Scientist: A binder at this site has to cover oily side chains without stranding the polar and charged groups among them. The target is a FabZ family 3-hydroxyacyl-ACP dehydratase from Buchnera aphidicola, and the binder is a nanobody, numbered sequentially rather than by an antibody scheme.

Target sequence: MIFFFFGHFPKKYIFPGVLIVESIAQSSGFLLMYSKKNTAFSNKICGLTGIYKTSFINPVYPGDQMIVESYFKKELSGIYVFSGIVMVKKKIVCRSTISLALL

Starting nanobody: DVQLVESGGGLVQPGGSLRLSCAASGFTSSINAMGWFRQAPGKEREFIGSINLRVNPIFYAVSEKGRFTISRDNSKNTLYLQMNSLRPEDTAVYYCAAEARLSGGRSEFYWGQGTLVTVSS

Colleague: The structures and changes in binding all come from computation on predicted interfaces, not from measurement. Each trial is compared with the parent sequence, the best design up to that point.

Scientist: What does F109L do in the binder's CDR3?

Colleague: It gives a poorer predicted binder. Neither version can be placed reliably on the target, so contacts cannot say why.

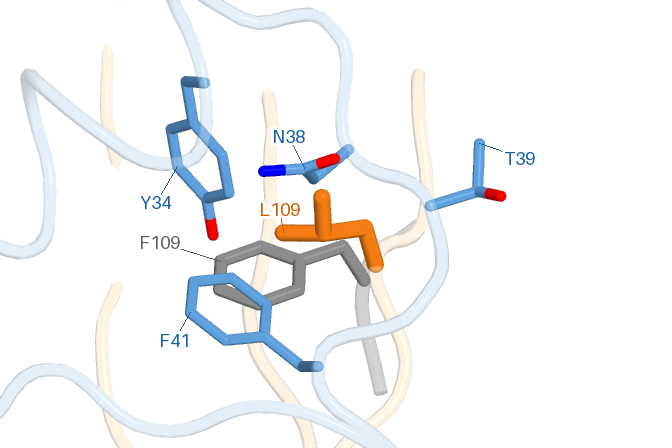
F109L near target Y34, N38 and F41, with the parent overlaid on the new pose, the old side chain gray, the new one orange and target residues blue. Only one of the repeated predictions is pictured each time, with dashes for its possible hydrogen bonds; the discussion ignores those that don't recur across predictions.

Scientist: And E108I with F109M?

Colleague: The predicted effect is negative. The pair removes a charge and an aromatic ring, and the binding position stays uncertain.

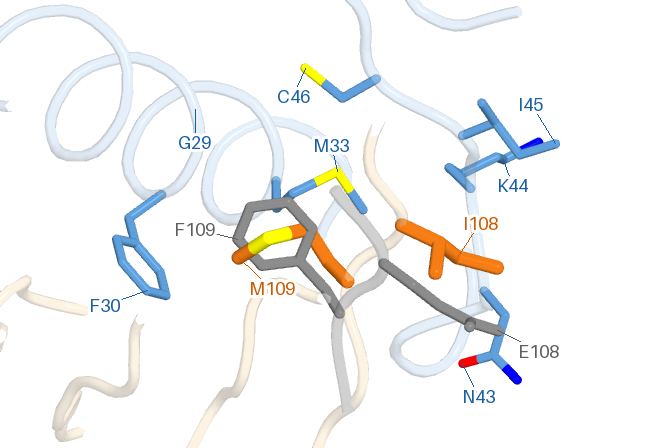
E108I and F109M beside target F30, M33 and I45.

Scientist: What about F109M alone?

Colleague: The modelled interaction gets weaker, again without a dependable structure. Leucine and methionine both fall short of phenylalanine, suggesting that a ring is useful here.

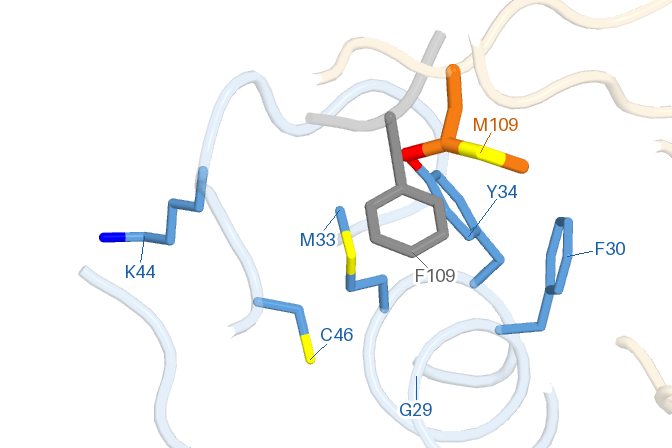
F109M among target F30, M33 and Y34.

Scientist: How do L102R and E108V fare?

Colleague: They make a poorer predicted binder. CDR3 becomes more positively charged, but no trustworthy contacts explain the result.

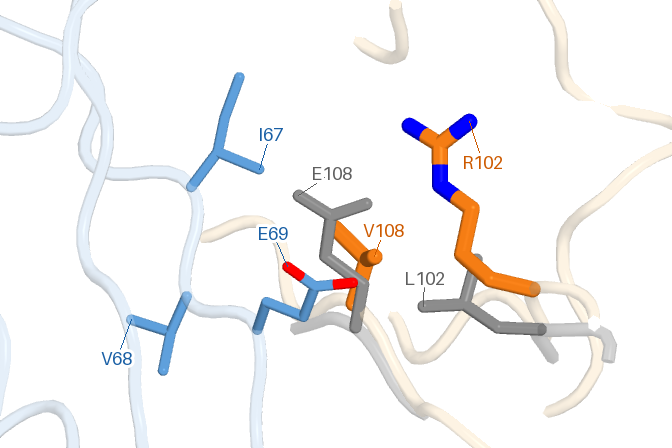
L102R and E108V near target I67, V68 and E69, with the parent overlaid on the new pose.

Scientist: What about S103G, E108I and F109Y together?

Colleague: The modelled interaction gets stronger, and this becomes the parent sequence. A defined pose emerges. Binder Y109 rests against target G29, F30, M33 and C46, and its backbone hydrogen-bonds to that of target K44. Binder I108 lies against target N43 and I45, while G103 in the same loop has no lasting contact. This trial alone cannot divide the credit.

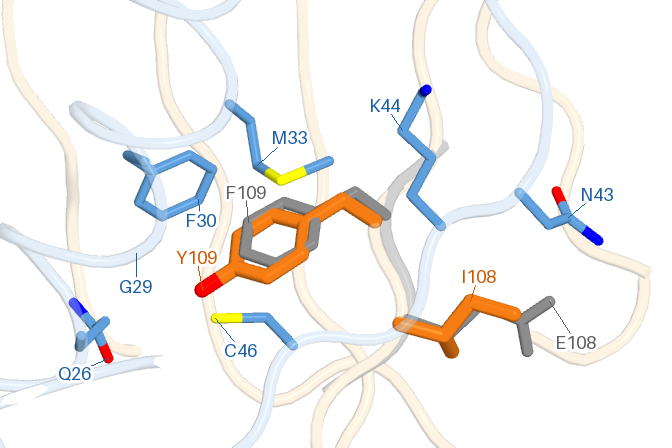
F109Y and E108I with target F30, M33, N43 and K44.

Scientist: What happens with E99R and R106L?

Colleague: The predicted effect is neutral, so the parent sequence stays. Binder R99 keeps the glutamate's contact with target F30, reaches Q26 and forms a salt bridge with E22. Binder L106 meets target L103, as the arginine does. The salt bridge may only repay the cost of taking its charges out of water.

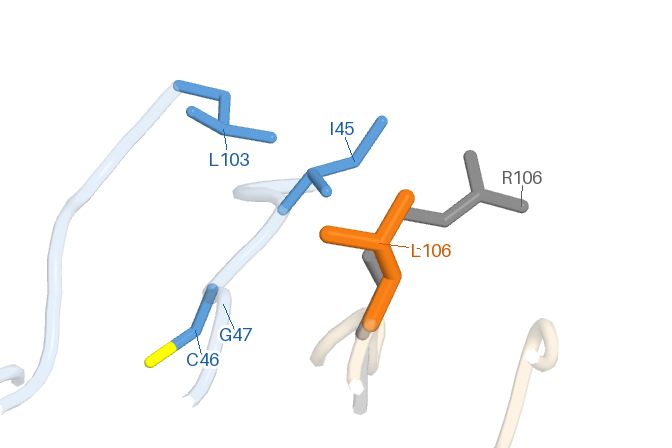
R106L near target I45, C46 and L103.

Scientist: And P57M in CDR2, with E99F?

Colleague: That is a much poorer predicted binder. In the parent sequence, P57 touches target F15 and E99 touches target F30, whereas the variant has no reliable placement. Either larger side chain could be responsible.

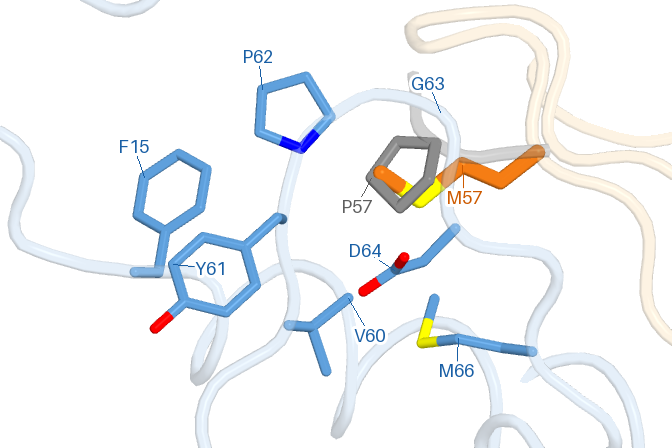
P57M near target F15, D64 and M66.

Scientist: What about N32I, I58L and L102Q, one in each CDR?

Colleague: The predicted effect is negative. Beforehand, binder N32 grazes target E22 and Q26, binder I58 pairs backbones with target M66, and binder L102 leans on target I45. Afterwards the pose is uncertain, and no single mutation can be blamed.

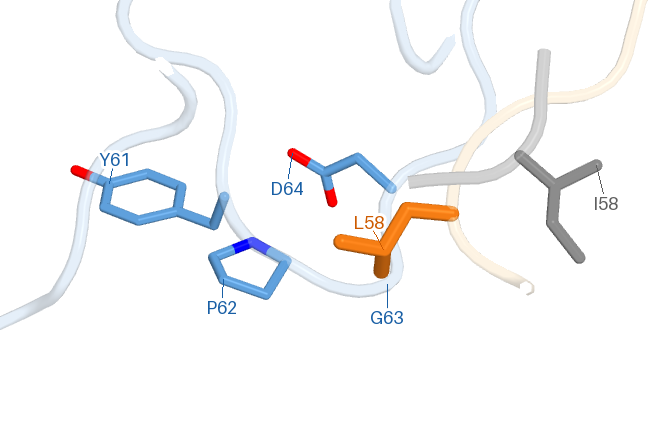
I58L near target Y61, P62 and D64, with the variant overlaid on the parent's pose.

Scientist: What does Y109F do by itself?

Colleague: The modelled interaction gets weaker. Only a hydroxyl is removed, yet the pose that seats the ring against target F30 and M33 is no longer secure. This isolates a contribution from tyrosine, although the contacts don't explain it, since its hydrogen bond to target K44 uses the backbone.

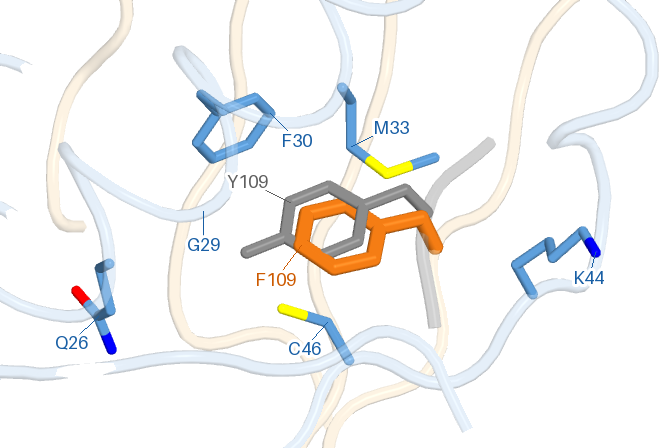
Y109F beside target G29, F30, M33 and K44.

Scientist: And S107A with Y109L?

Colleague: The predicted effect is strongly negative. The parent's S107 and Y109 bond to the backbones of target C46 and K44, but the variant has no settled position. Alanine and leucine retain those backbone groups, so the lost ring or hydroxyls are likelier causes.

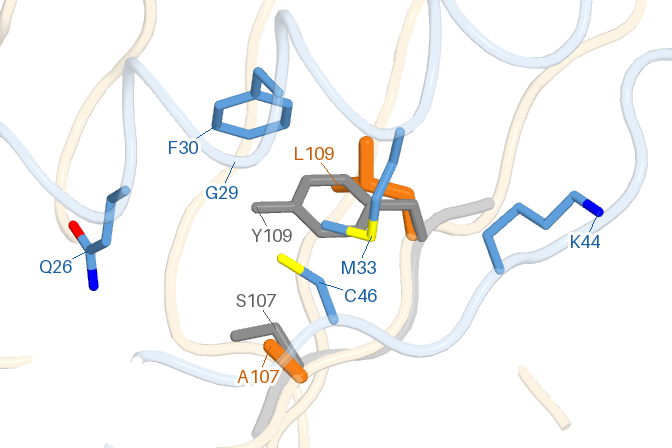
Y109L and S107A with target F30, M33, K44 and C46.

Scientist: What does P57A do?

Colleague: It gives a better predicted binder and is carried forward. Residue 57 trades contact with target F15 for M66. Binder N56 gains hydrogen bonds to the backbones of target D64 and M66, and binder I58 pairs with the backbone of target V68. Removing proline's rigid ring plausibly lets CDR2 align with this strand. Small size may matter too, given the methionine result, though that trial includes E99F. In exchange, binder Y95 leaves target F41, and binder Y109 loses its contact with target C46 and its bond to K44.

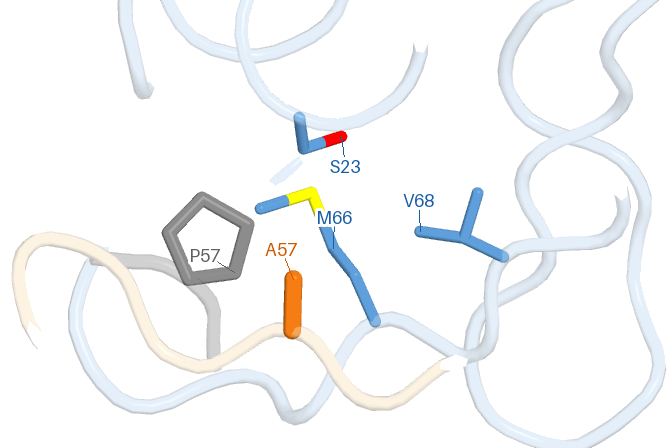
P57A near target S23, M66 and V68, with the parent overlaid on the new pose.

Scientist: How about A98W with I108G?

Colleague: The predicted effect is positive, and both join the parent sequence. Binder A98 only brushes target F30, whereas W98 hydrogen-bonds through its backbone to target Y34. Binder I108 has no lasting contact by now, and its glycine replacement skims target K44 and I45. Framework R45 and F47 gain backbone pairing with target K36 and Y34, and binder Y109 recovers its bond to target K44, though binder F37 leaves target F30. The benefit seems to come from reseating the binder, and neither mutation is isolated.

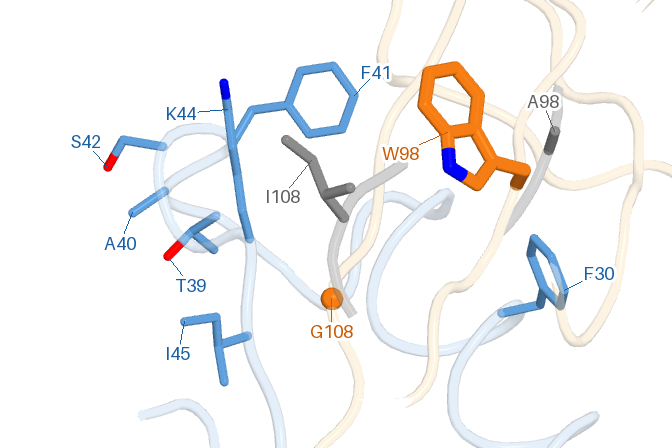
A98W and I108G with target F30, F41, K44 and I45.

Scientist: What does Y109M do in this setting?

Colleague: The modelled interaction gets much weaker. The tyrosine touches target G29, M33, Y34 and C46 and bonds to K44, while methionine reaches just F30 and Y34. The binder shifts, gaining contact with target I67 but losing the backbone bonds of framework R45 and F47. The tyrosine appears to position the whole binder.

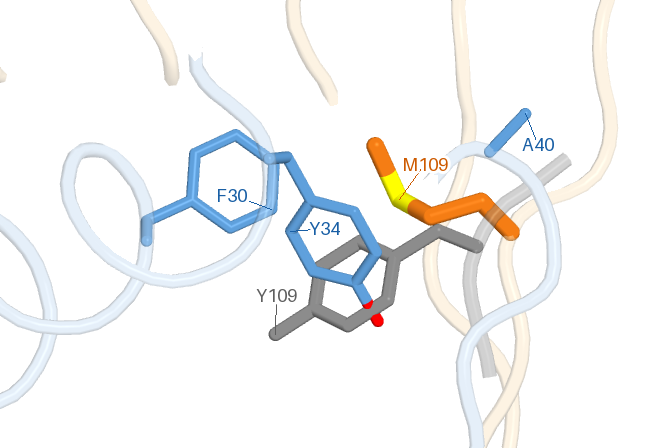
Y109M near target F30, Y34 and A40, with the parent overlaid on the new pose.

Scientist: And Y109Q?

Colleague: It is a much poorer predicted binder. Glutamine touches target F30 and M33 without the bond to K44. The same framework bonds disappear, despite a new salt bridge from binder E44 to target K37. Polarity without the ring seems insufficient.

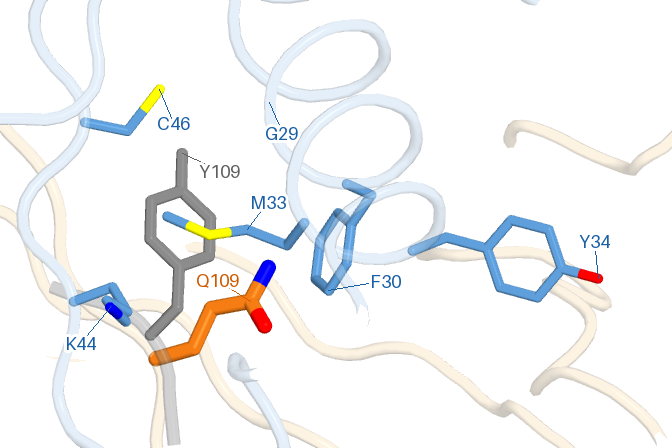
Y109Q among target F30, M33, Y34 and K44.

Scientist: What about W98A, G108D and Y109F?

Colleague: Their predicted effect is strongly negative. Binder A98 only brushes target Y34, without the hydrogen bond, and binder D108 grazes target S42. The phenylalanine keeps target M33 and Y34 but loses G29, C46 and K44. The framework backbone bonds go too, and the blame cannot be apportioned.

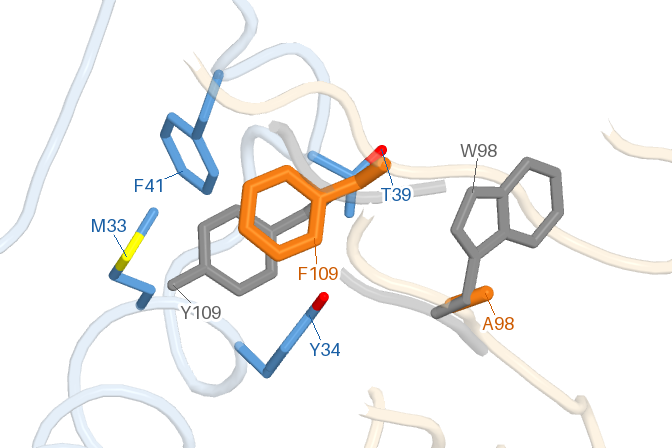
Y109F and W98A near target M33, Y34 and F41, with the parent overlaid on the new pose.

Scientist: How do A33N, E99F and Y109M fare?

Colleague: The modelled interaction gets weaker. Binder A33 and E99 both lie against target F30, but their replacements hold no stable contact in the shifted pose, and the methionine merely skims target F41. The contacts don't explain why this costs less than Y109M alone.

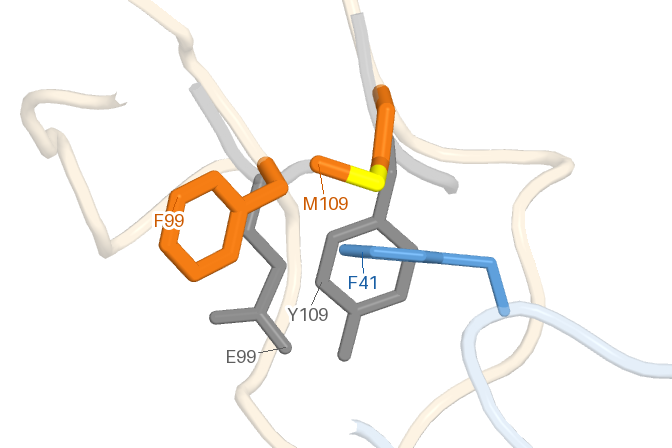
Y109M and E99F with target F41, the parent overlaid on the new pose.

Scientist: What does Y109K do?

Colleague: It makes a much poorer predicted binder. Of the tyrosine's partners, lysine keeps only target Y34. The binder moves, its A33 leaves target Q26, and the framework backbone bonds break. A flexible, charged chain probably suits this largely nonpolar patch badly.

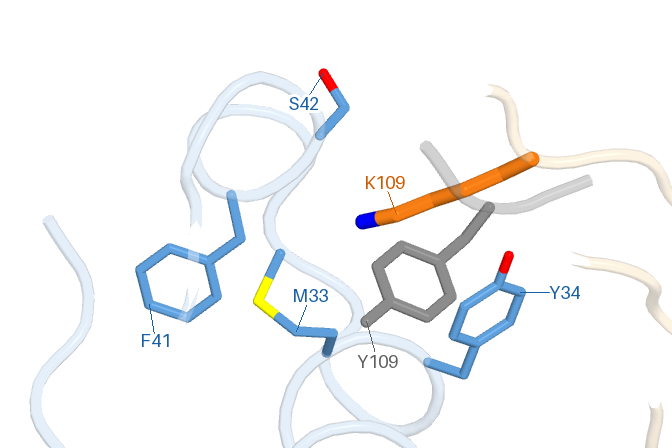
Y109K near target M33, Y34 and F41, with the parent overlaid on the new pose.

Scientist: And N56P, L102R and Y109I?

Colleague: The modelled interaction gets far weaker. Binder P56 keeps its backbone's bonds to target Q65 and M66 and touches F15, but lacks asparagine's side-chain bond to the D64 backbone. Binder R102 loses the leucine's contact with target I45, and the new isoleucine finds no steady partner. Any of these losses could contribute.

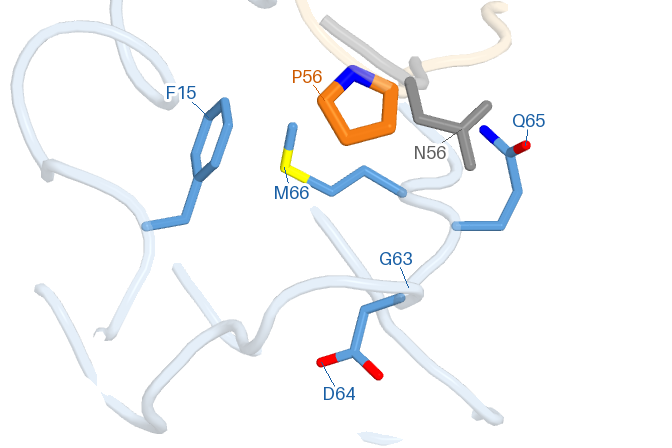
N56P beside target F15, D64, Q65 and M66.

Scientist: Which design comes out best overall?

Colleague: The one carrying P57A, A98W, S103G, E108G and F109Y relative to the start. It is a far better predicted binder, with moderate confidence in its interface.

Final sequence: DVQLVESGGGLVQPGGSLRLSCAASGFTSSINAMGWFRQAPGKEREFIGSINLRVNAIFYAVSEKGRFTISRDNSKNTLYLQMNSLRPEDTAVYYCAWEARLGGGRSGYYWGQGTLVTVSS

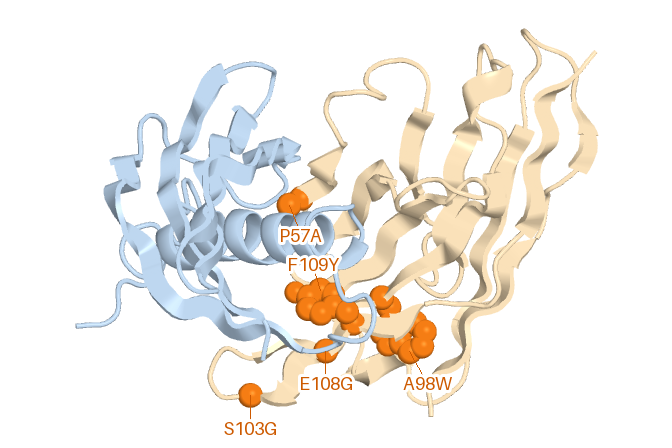
The whole final complex, with the target pale blue, the binder pale orange and side chains that differ from the start as orange spheres.

Scientist: So what does this target want from a binder?

Colleague: The predictions favor aromatic cover for the target helix bearing F30, M33 and Y34, supplied by binder Y109 and framework F37, F47 and W111. Backbone pairing flanks it, with binder N56 and I58 along target M66 and V68, and binder G105, S107 and Y109 along target L48, C46 and K44.

In the binder, the clearest preference is tyrosine at 109, apparently for both ring and hydroxyl. Alanine is favored over proline at 57, and W98 with G108 is favored as a pair. The predictions argue against replacing Y109 and, less firmly because the mutations come in groups, against phenylalanine at 99 or polar replacements for L102. They give no reason to trade backbone pairing for a new salt bridge.